Engineer: The target is the PTS HPr component phosphorylation site, from Eubacteriales.

Target sequence: MIETIVLIDTMEKIKKFNVACQHHMGDVTVCSGRNIADGKELYKYRIDGKSILGLYSLDLSTPVKVEIEGDIDEELKSVINEMIA

Starting minibinder: GVILKVDKDGNKLILKRKNFKIEFEYDPETDITTVYVYDLEKDDELEEIFEVPGKKVLIDFKDQVKEINDVEEEEVLQ

Backbone model:
């Protein structure tokens, strides 16, 4: 499993990220709602990166964590690298 | 993000993010929510329309995830 922090803050990025997730042969989870007030990093929301409604429902104006299951393909790898926060 | 409008019955919500606006409109007769997404960087161009069953649509608002029908009118930007 690969974990990375990305900024997906434009409509173009949201669409491109979602398409790459849909093509990926594994789960892609987007984690937001970061809470550090409890002395550790927690994420309140976990949504399916393959769900465009899920992505639009998040506040993506700040960086989010992306968890990738399975062997990352070149498309998703390229997309993630473009959006590294 | 800011909420611009909430219907009294919780059937309509308009949410503005930094770069896009989302309108949720639930029709109780069909039990379908229609979602409209507008690109604010392209002069509010409508980019997406899609339909989802029911009204259990979750949104991230004021650092809380809520269903659209749980957003109170006083939480709307006035």
């Amino acid at each position: 499993m690969i974990e990375t922090i990305v900024l997906i803050d434009t409509m173009e990025k949201i669409k491109k990220f979602n398409v790459a997730c849909q093509h990926h042969m594994g789960d892609v989870t987007v984690c937001s709602g970061r809470n550090i007030a409890d002395g550790k990093e927690l994420y309140k929301y976990r949504i399916d990166g393959k769900s465009i409604l899920g992505l639009y429902s998040l506040d993506l104006s700040t960086p989010v964590k992306v968890e990738i299951e399975g062997d990352i393909d070149e498309e998703l790898k390229s997309v993630i690298n473009e959006m590294i926060a | 993000g800011v909420i611009l409008k909430v219907d009294k019955d919780g059937n309509k919500l308009i949410l503005k993010r930094k770069n896009f606006k989302i309108e949720f409109e639930y029709d109780p007769e069909t039990d379908i929510t229609t979602v409209y997404v507008y690109d604010l960087e392209k002069d509010d161009e409508l980019e997406e329309i899609f339909e989802v069953p029911g009204k259990k649509v979750l949104i991230d608002f004021k650092d809380q995830v809520k269903e659209i029908n749980d957003v109170e009118e006083e939480e709307v930007l006035q």

Analyst: All structures and binding effects here are computed predictions, not experimental measurements.

Engineer: For the first round, evaluate the effect of F20L on the binder's affinity for the target.

Analyst: No discernible effect is predicted. The starting binder has no reliable placement on the target, so Phe20, in strand 3, offers no contacts to compare. Leu20 does rest against target Met11 and Tyr56, but that brings no overall gain. The start remains the working design.

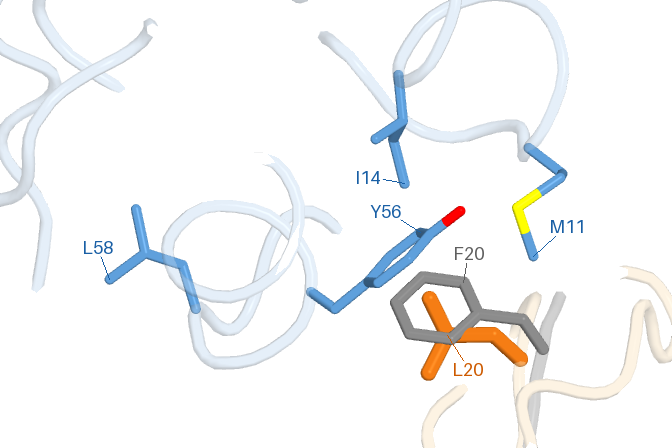
F20L beside target Met11, Ile14, Tyr56 and Leu58, with the old side chain gray, the new one orange and target residues blue. Each close-up shows one of several predicted models, with close polar atoms joined by dashes; the text goes by what most predictions agree on, which may be fewer bonds.

Engineer: Describe the binding consequence of I22W or two.

Analyst: None predicted. This swap puts a much larger, aromatic side chain on strand 3, yet the binder's placement is uncertain with either Ile22 or Trp22. There are no contacts to interpret, and Ile22 stays.

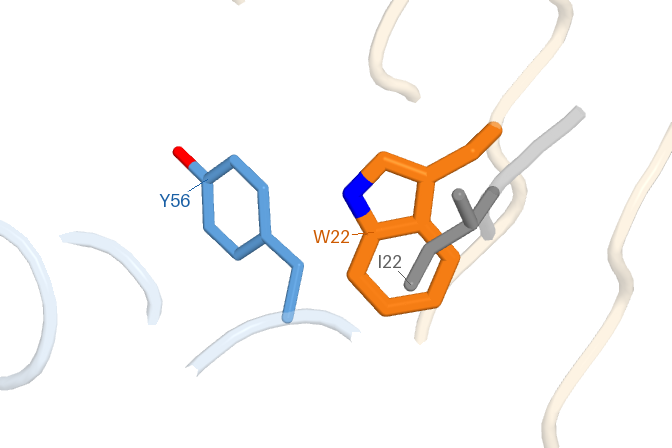
I22W shown with target Tyr56.

Engineer: With V52F, is binding tightened or loosened?

Analyst: Greatly tightened, by the look of the prediction. With Val52 the binder has no settled position, whereas Phe52, in strand 5, lies against Leu53 in a target helix. The ring probably reaches a hydrophobic surface that the short valine cannot, giving the binder an anchor. V52F enters the working design.

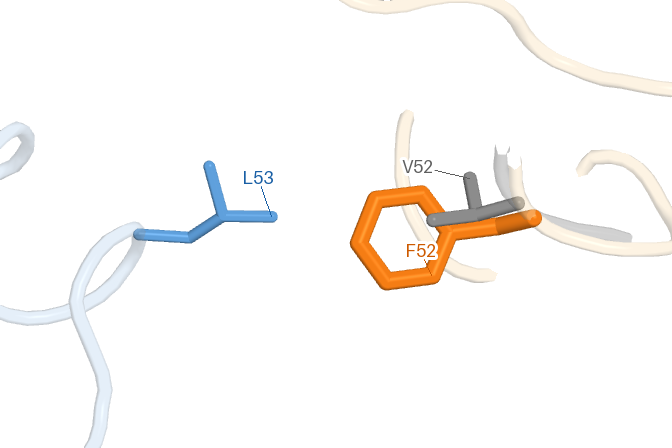
V52F beside target Leu53, with the old binder laid onto the new pose.

Engineer: Does the combination of L15V, F20M, I22M and E47Q weaken binding?

Analyst: No, it is predicted to strengthen it. In strand 2, Leu15 only grazes target Tyr56, and Val15 has no lasting contact. Met20 keeps the phenylalanine's contacts with target Met11 and Tyr56, and Met22 meets Tyr56 as the isoleucine does. In strand 5, Gln47 stays against target Met11 but replaces the glutamate's salt bridge to target Lys15 with a hydrogen bond. Binder Phe24 loses touch with target Leu53.

The flexible methionines may fit better around the tyrosine, but no single swap can take the credit. All four carry forward.

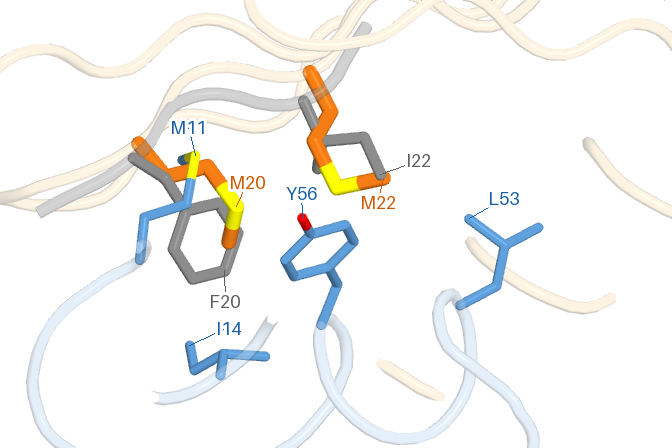
F20M and I22M with target Met11, Ile14, Leu53 and Tyr56.

Engineer: Is the F52I variant a weaker or stronger partner for the target?

Analyst: Much weaker, the prediction suggests. Phe52 sits against target Leu53, while Ile52 hardly reaches it, and the binder shifts. Binder Phe61 leaves target Leu53 and Tyr56, and binder Arg17 loses its hydrogen bond to the Tyr56 backbone. Binder Arg17, Glu48 and Phe50 gain packing with target Asp59, Tyr56 and Leu53, respectively, without making up the loss. Since valine also fares poorly, this position seems to need reach or a flat ring as well as hydrophobicity. Phe52 stays.

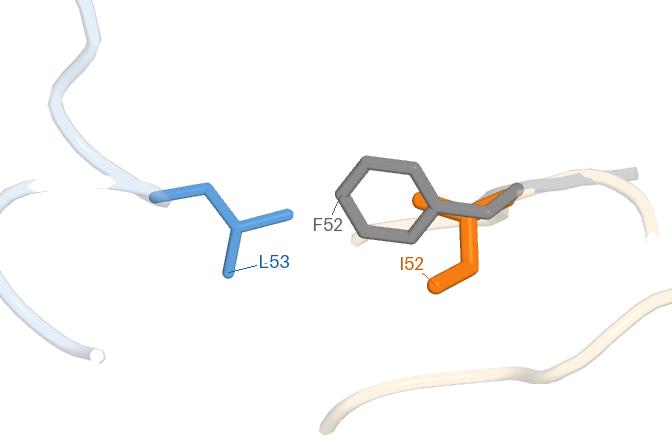
F52I beside target Leu53, with the old binder laid onto the new pose.

Engineer: What effect does E67D have on affinity?

Analyst: Predicted affinity decreases sharply. Glu67, in the binder's helix, hydrogen-bonds through its backbone to target Tyr45. The shorter Asp67 keeps that bond and adds further hydrogen bonding and packing with the same tyrosine. These contacts don't explain the decline, and they show that a busier interface need not be a better one. The working design keeps Glu67.

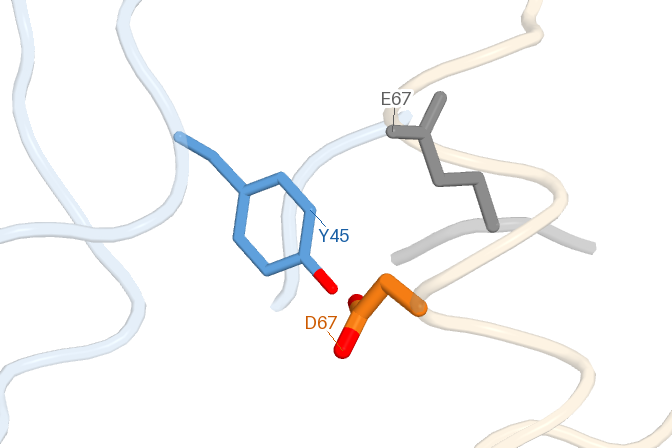
E67D next to target Tyr45.

Engineer: Briefly, what is the binding consequence of D39I?

Analyst: A steep predicted decline. Asp39, in strand 4, lies against target Met11, and with Ile39 the binder no longer has a dependable placement. Isoleucine might seem a natural neighbor for methionine, but the aspartate's charge or smaller size may matter in a way this contact doesn't reveal. The swap is dropped.

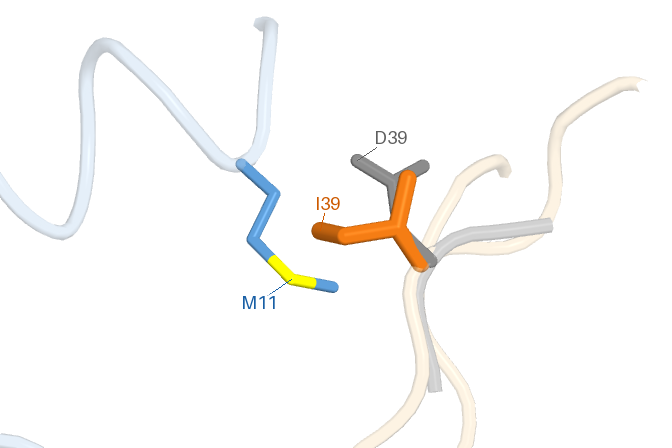
D39I near target Met11, with the variant laid onto the earlier design's pose.

Engineer: Does I68R tighten or loosen binding?

Analyst: It tightens it, as modelled. Ile68, in the binder's helix, touches target Tyr45 and Leu58. Arg68 keeps the Tyr45 contact, gives up Leu58 and hydrogen-bonds to target Ser57. Nearby, binder Asn69 gains a hydrogen bond to the backbone of target Asp59, while binder Gln64 loses its bond and packing with Ser57. Arginine plausibly suits this spot because its long stem can lie along the ring while its polar tip reaches the serine. I68R joins the working design.

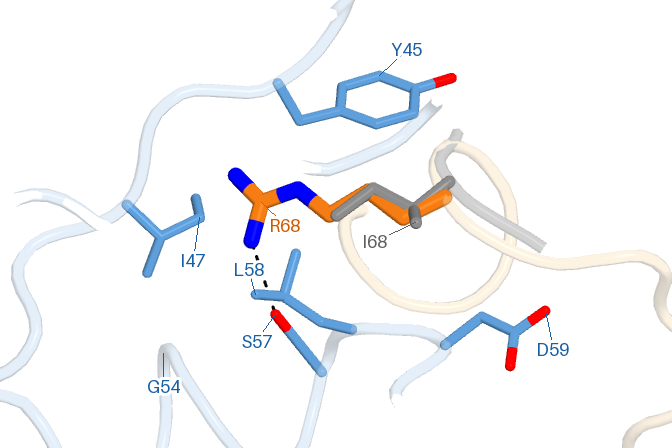
I68R among target Tyr45, Ile47, Gly54, Ser57, Leu58 and Asp59.

Engineer: Does R17A weaken binding?

Analyst: Yes, the predicted loss is large. From strand 2, Arg17 hydrogen-bonds to the backbone of target Tyr56 and Leu58, where a helix gives way to a loop. Ala17 makes no persistent contact. Backbone carbonyls at a helix end are good partners for arginine, and alanine has neither the length nor the side-chain donors to engage them, which likely accounts for the loss. Arg17 is retained.

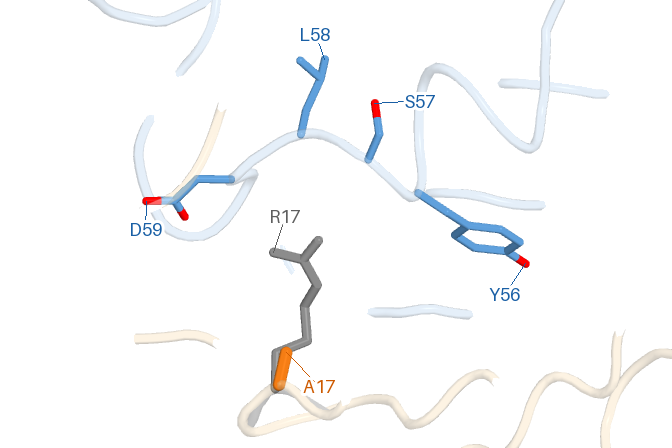
R17A with target Tyr56, Ser57, Leu58 and Asp59.

Engineer: Does Q64E make the binder a weaker or stronger partner?

Analyst: Apparently neither, going by the prediction. Gln64, in the binder's helix, now only brushes target Ser57, and Glu64 does the same. So marginal a contact seems indifferent to the added negative charge. The working design is unchanged.

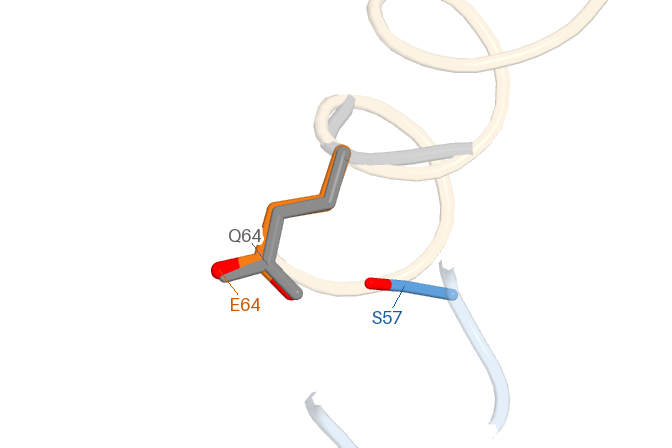
Q64E beside target Ser57.

Engineer: Evaluate the effect of V37Q on affinity.

Analyst: Computed affinity decreases greatly. Val37, in strand 4, nestles against target Met11 and Tyr56. Gln37 keeps Tyr56 and forms a hydrogen bond to target Lys15, but loses Met11. Binder Gln47 also comes away from Met11, and binder Glu48 loses its packing with Lys15 and its hydrogen bond to Tyr56. A longer, polar side chain appears to disrupt this hydrophobic patch, at a cost the new bond cannot repay. Val37 stays.

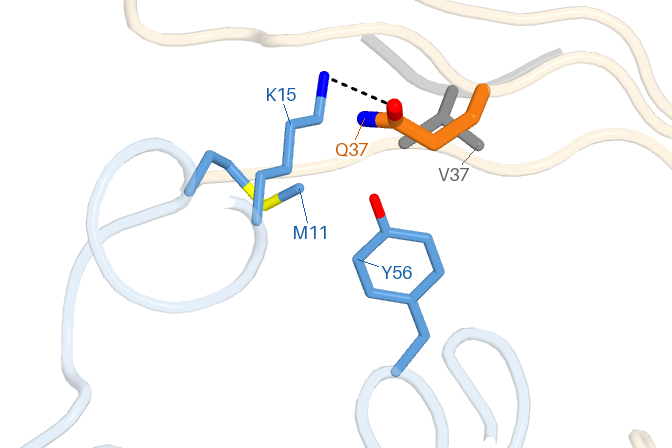
V37Q with target Met11, Lys15 and Tyr56.

Engineer: Sum up the binding consequence of D63E.

Analyst: None expected. Neither Asp63 nor Glu63, in the binder's helix, stays in touch with the target. Lengthening the side chain while keeping its charge presumably changes little at the interface, and the swap is not adopted.

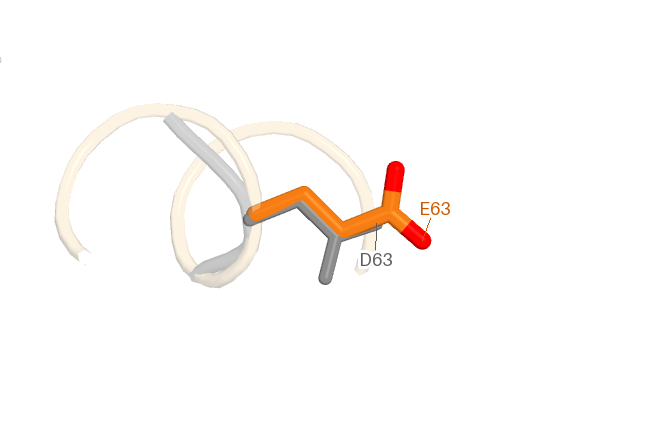
D63E, with no target residue close enough to be drawn.

Engineer: This round is R68Q. Is binding tightened or loosened?

Analyst: Loosened, by the look of the prediction. Gln68 keeps contact with target Tyr45 and picks up target Leu58, but lacks the arginine's hydrogen bond to target Ser57. That is the same pattern as with isoleucine, suggesting that engaging Ser57 matters and that polarity alone is not enough. The working design keeps Arg68.

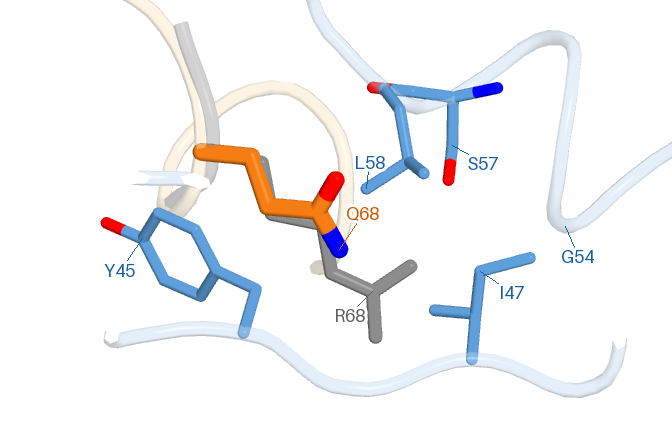
R68Q among target Tyr45, Ile47, Gly54, Ser57 and Leu58.

Engineer: Does E48D weaken binding?

Analyst: No, predicted binding looks unaffected. Glu48, in strand 5, leans on target Lys15 and hydrogen-bonds to target Tyr56. Asp48 preserves the hydrogen bond and meets Lys15 through a salt bridge instead. Either acid seems able to serve these neighbors, and the salt bridge brings no evident advantage. Glu48 remains.

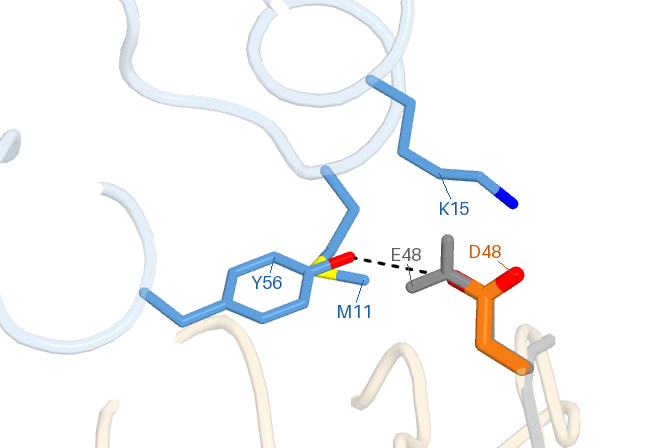
E48D with target Met11, Lys15 and Tyr56.

Engineer: With M20I, V37A, Y38F and N69R together, is the binder a weaker or stronger partner?

Analyst: Far weaker, it appears from the prediction. Ile20 retains the methionine's contacts with target Met11 and Tyr56. Ala37 keeps Tyr56 but loses the valine's contact with Met11, which binder residue 38 only skims as either tyrosine or phenylalanine. In a binder loop, Asn69 hydrogen-bonds to the backbone of target Ser57 and Asp59, whereas Arg69 bonds to the backbone of target Leu58 and lies against Leu58 and Asp59.

Losing the Met11 contact at position 37 echoes V37Q and is a plausible cause, but this round cannot separate the swaps. None is kept.

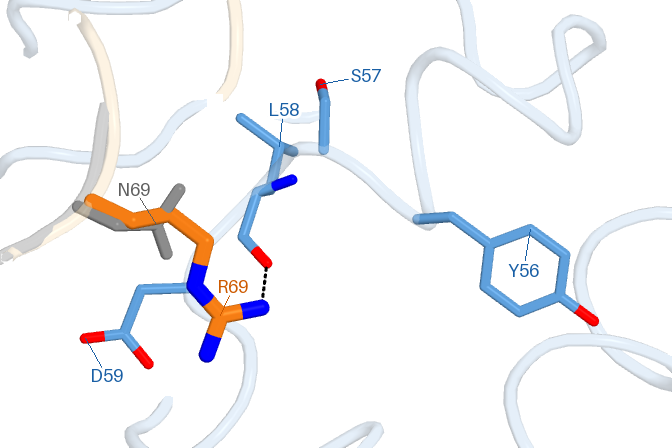
N69R with target Tyr56, Ser57, Leu58 and Asp59.

Engineer: How does R68Y affect affinity?

Analyst: There is no discernible effect on predicted affinity. Tyr68 lacks the arginine's hydrogen bond to target Ser57, but spreads across target Tyr45, Ile47, Ser57 and Leu58. Broader packing may compensate for the missing bond. Arginine and tyrosine both reach Ser57, which isoleucine and glutamine do not, so that reach may matter more than the type of contact. Arg68 stays.

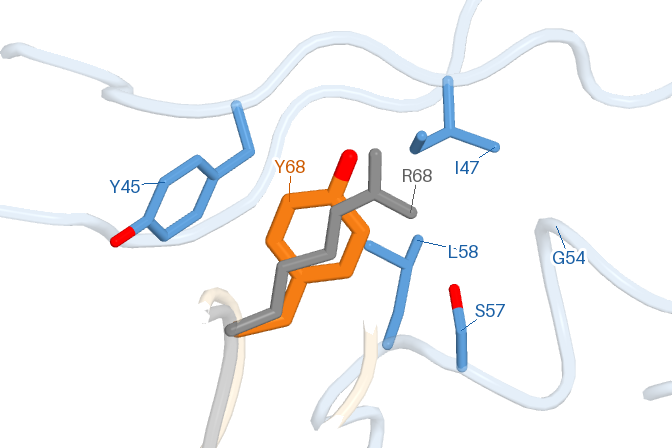
R68Y among target Tyr45, Ile47, Gly54, Ser57 and Leu58.

Engineer: Which design comes out best overall?

Analyst: The one carrying L15V, F20M, I22M, E47Q, V52F and I68R. It is predicted to bind far better than the start, and its interface is modelled with confidence.

Final sequence: GVILKVDKDGNKLIVKRKNMKMEFEYDPETDITTVYVYDLEKDDELQEIFEFPGKKVLIDFKDQVKERNDVEEEEVLQ

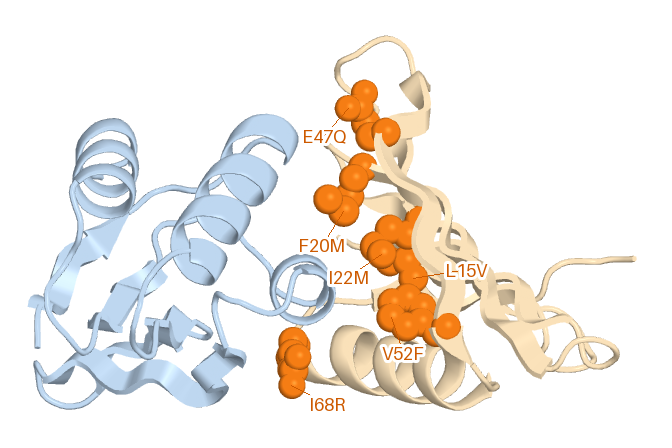
The whole final complex, with the target pale blue, the binder pale orange and side chains that differ from the start as orange spheres.

Engineer: What does this target want from a binder?

Analyst: The predictions favor hydrophobic cover for target Leu53, Met11 and Tyr56. On the binder, that means an aromatic Phe52 against Leu53, with Phe61 spanning Leu53 and Tyr56, and a compact, nonpolar Val37 against Met11 and Tyr56. Binder Met20 and Met22 add to that patch, though their individual worth is unresolved.

Around it, they favor polar contacts. Binder Arg17 and Asn69 bond to the target backbone from Tyr56 to Asp59, while binder Gln47 and either acid at position 48 meet target Lys15. Binder position 68 does best with a large side chain, arginine or tyrosine, that reaches both target Tyr45 and Ser57.

They disfavor valine or isoleucine at binder position 52, glutamine at 37, isoleucine or glutamine at 68, and trimming Arg17 to alanine. D39I and E67D are also best avoided, however reasonable their chemistry looks.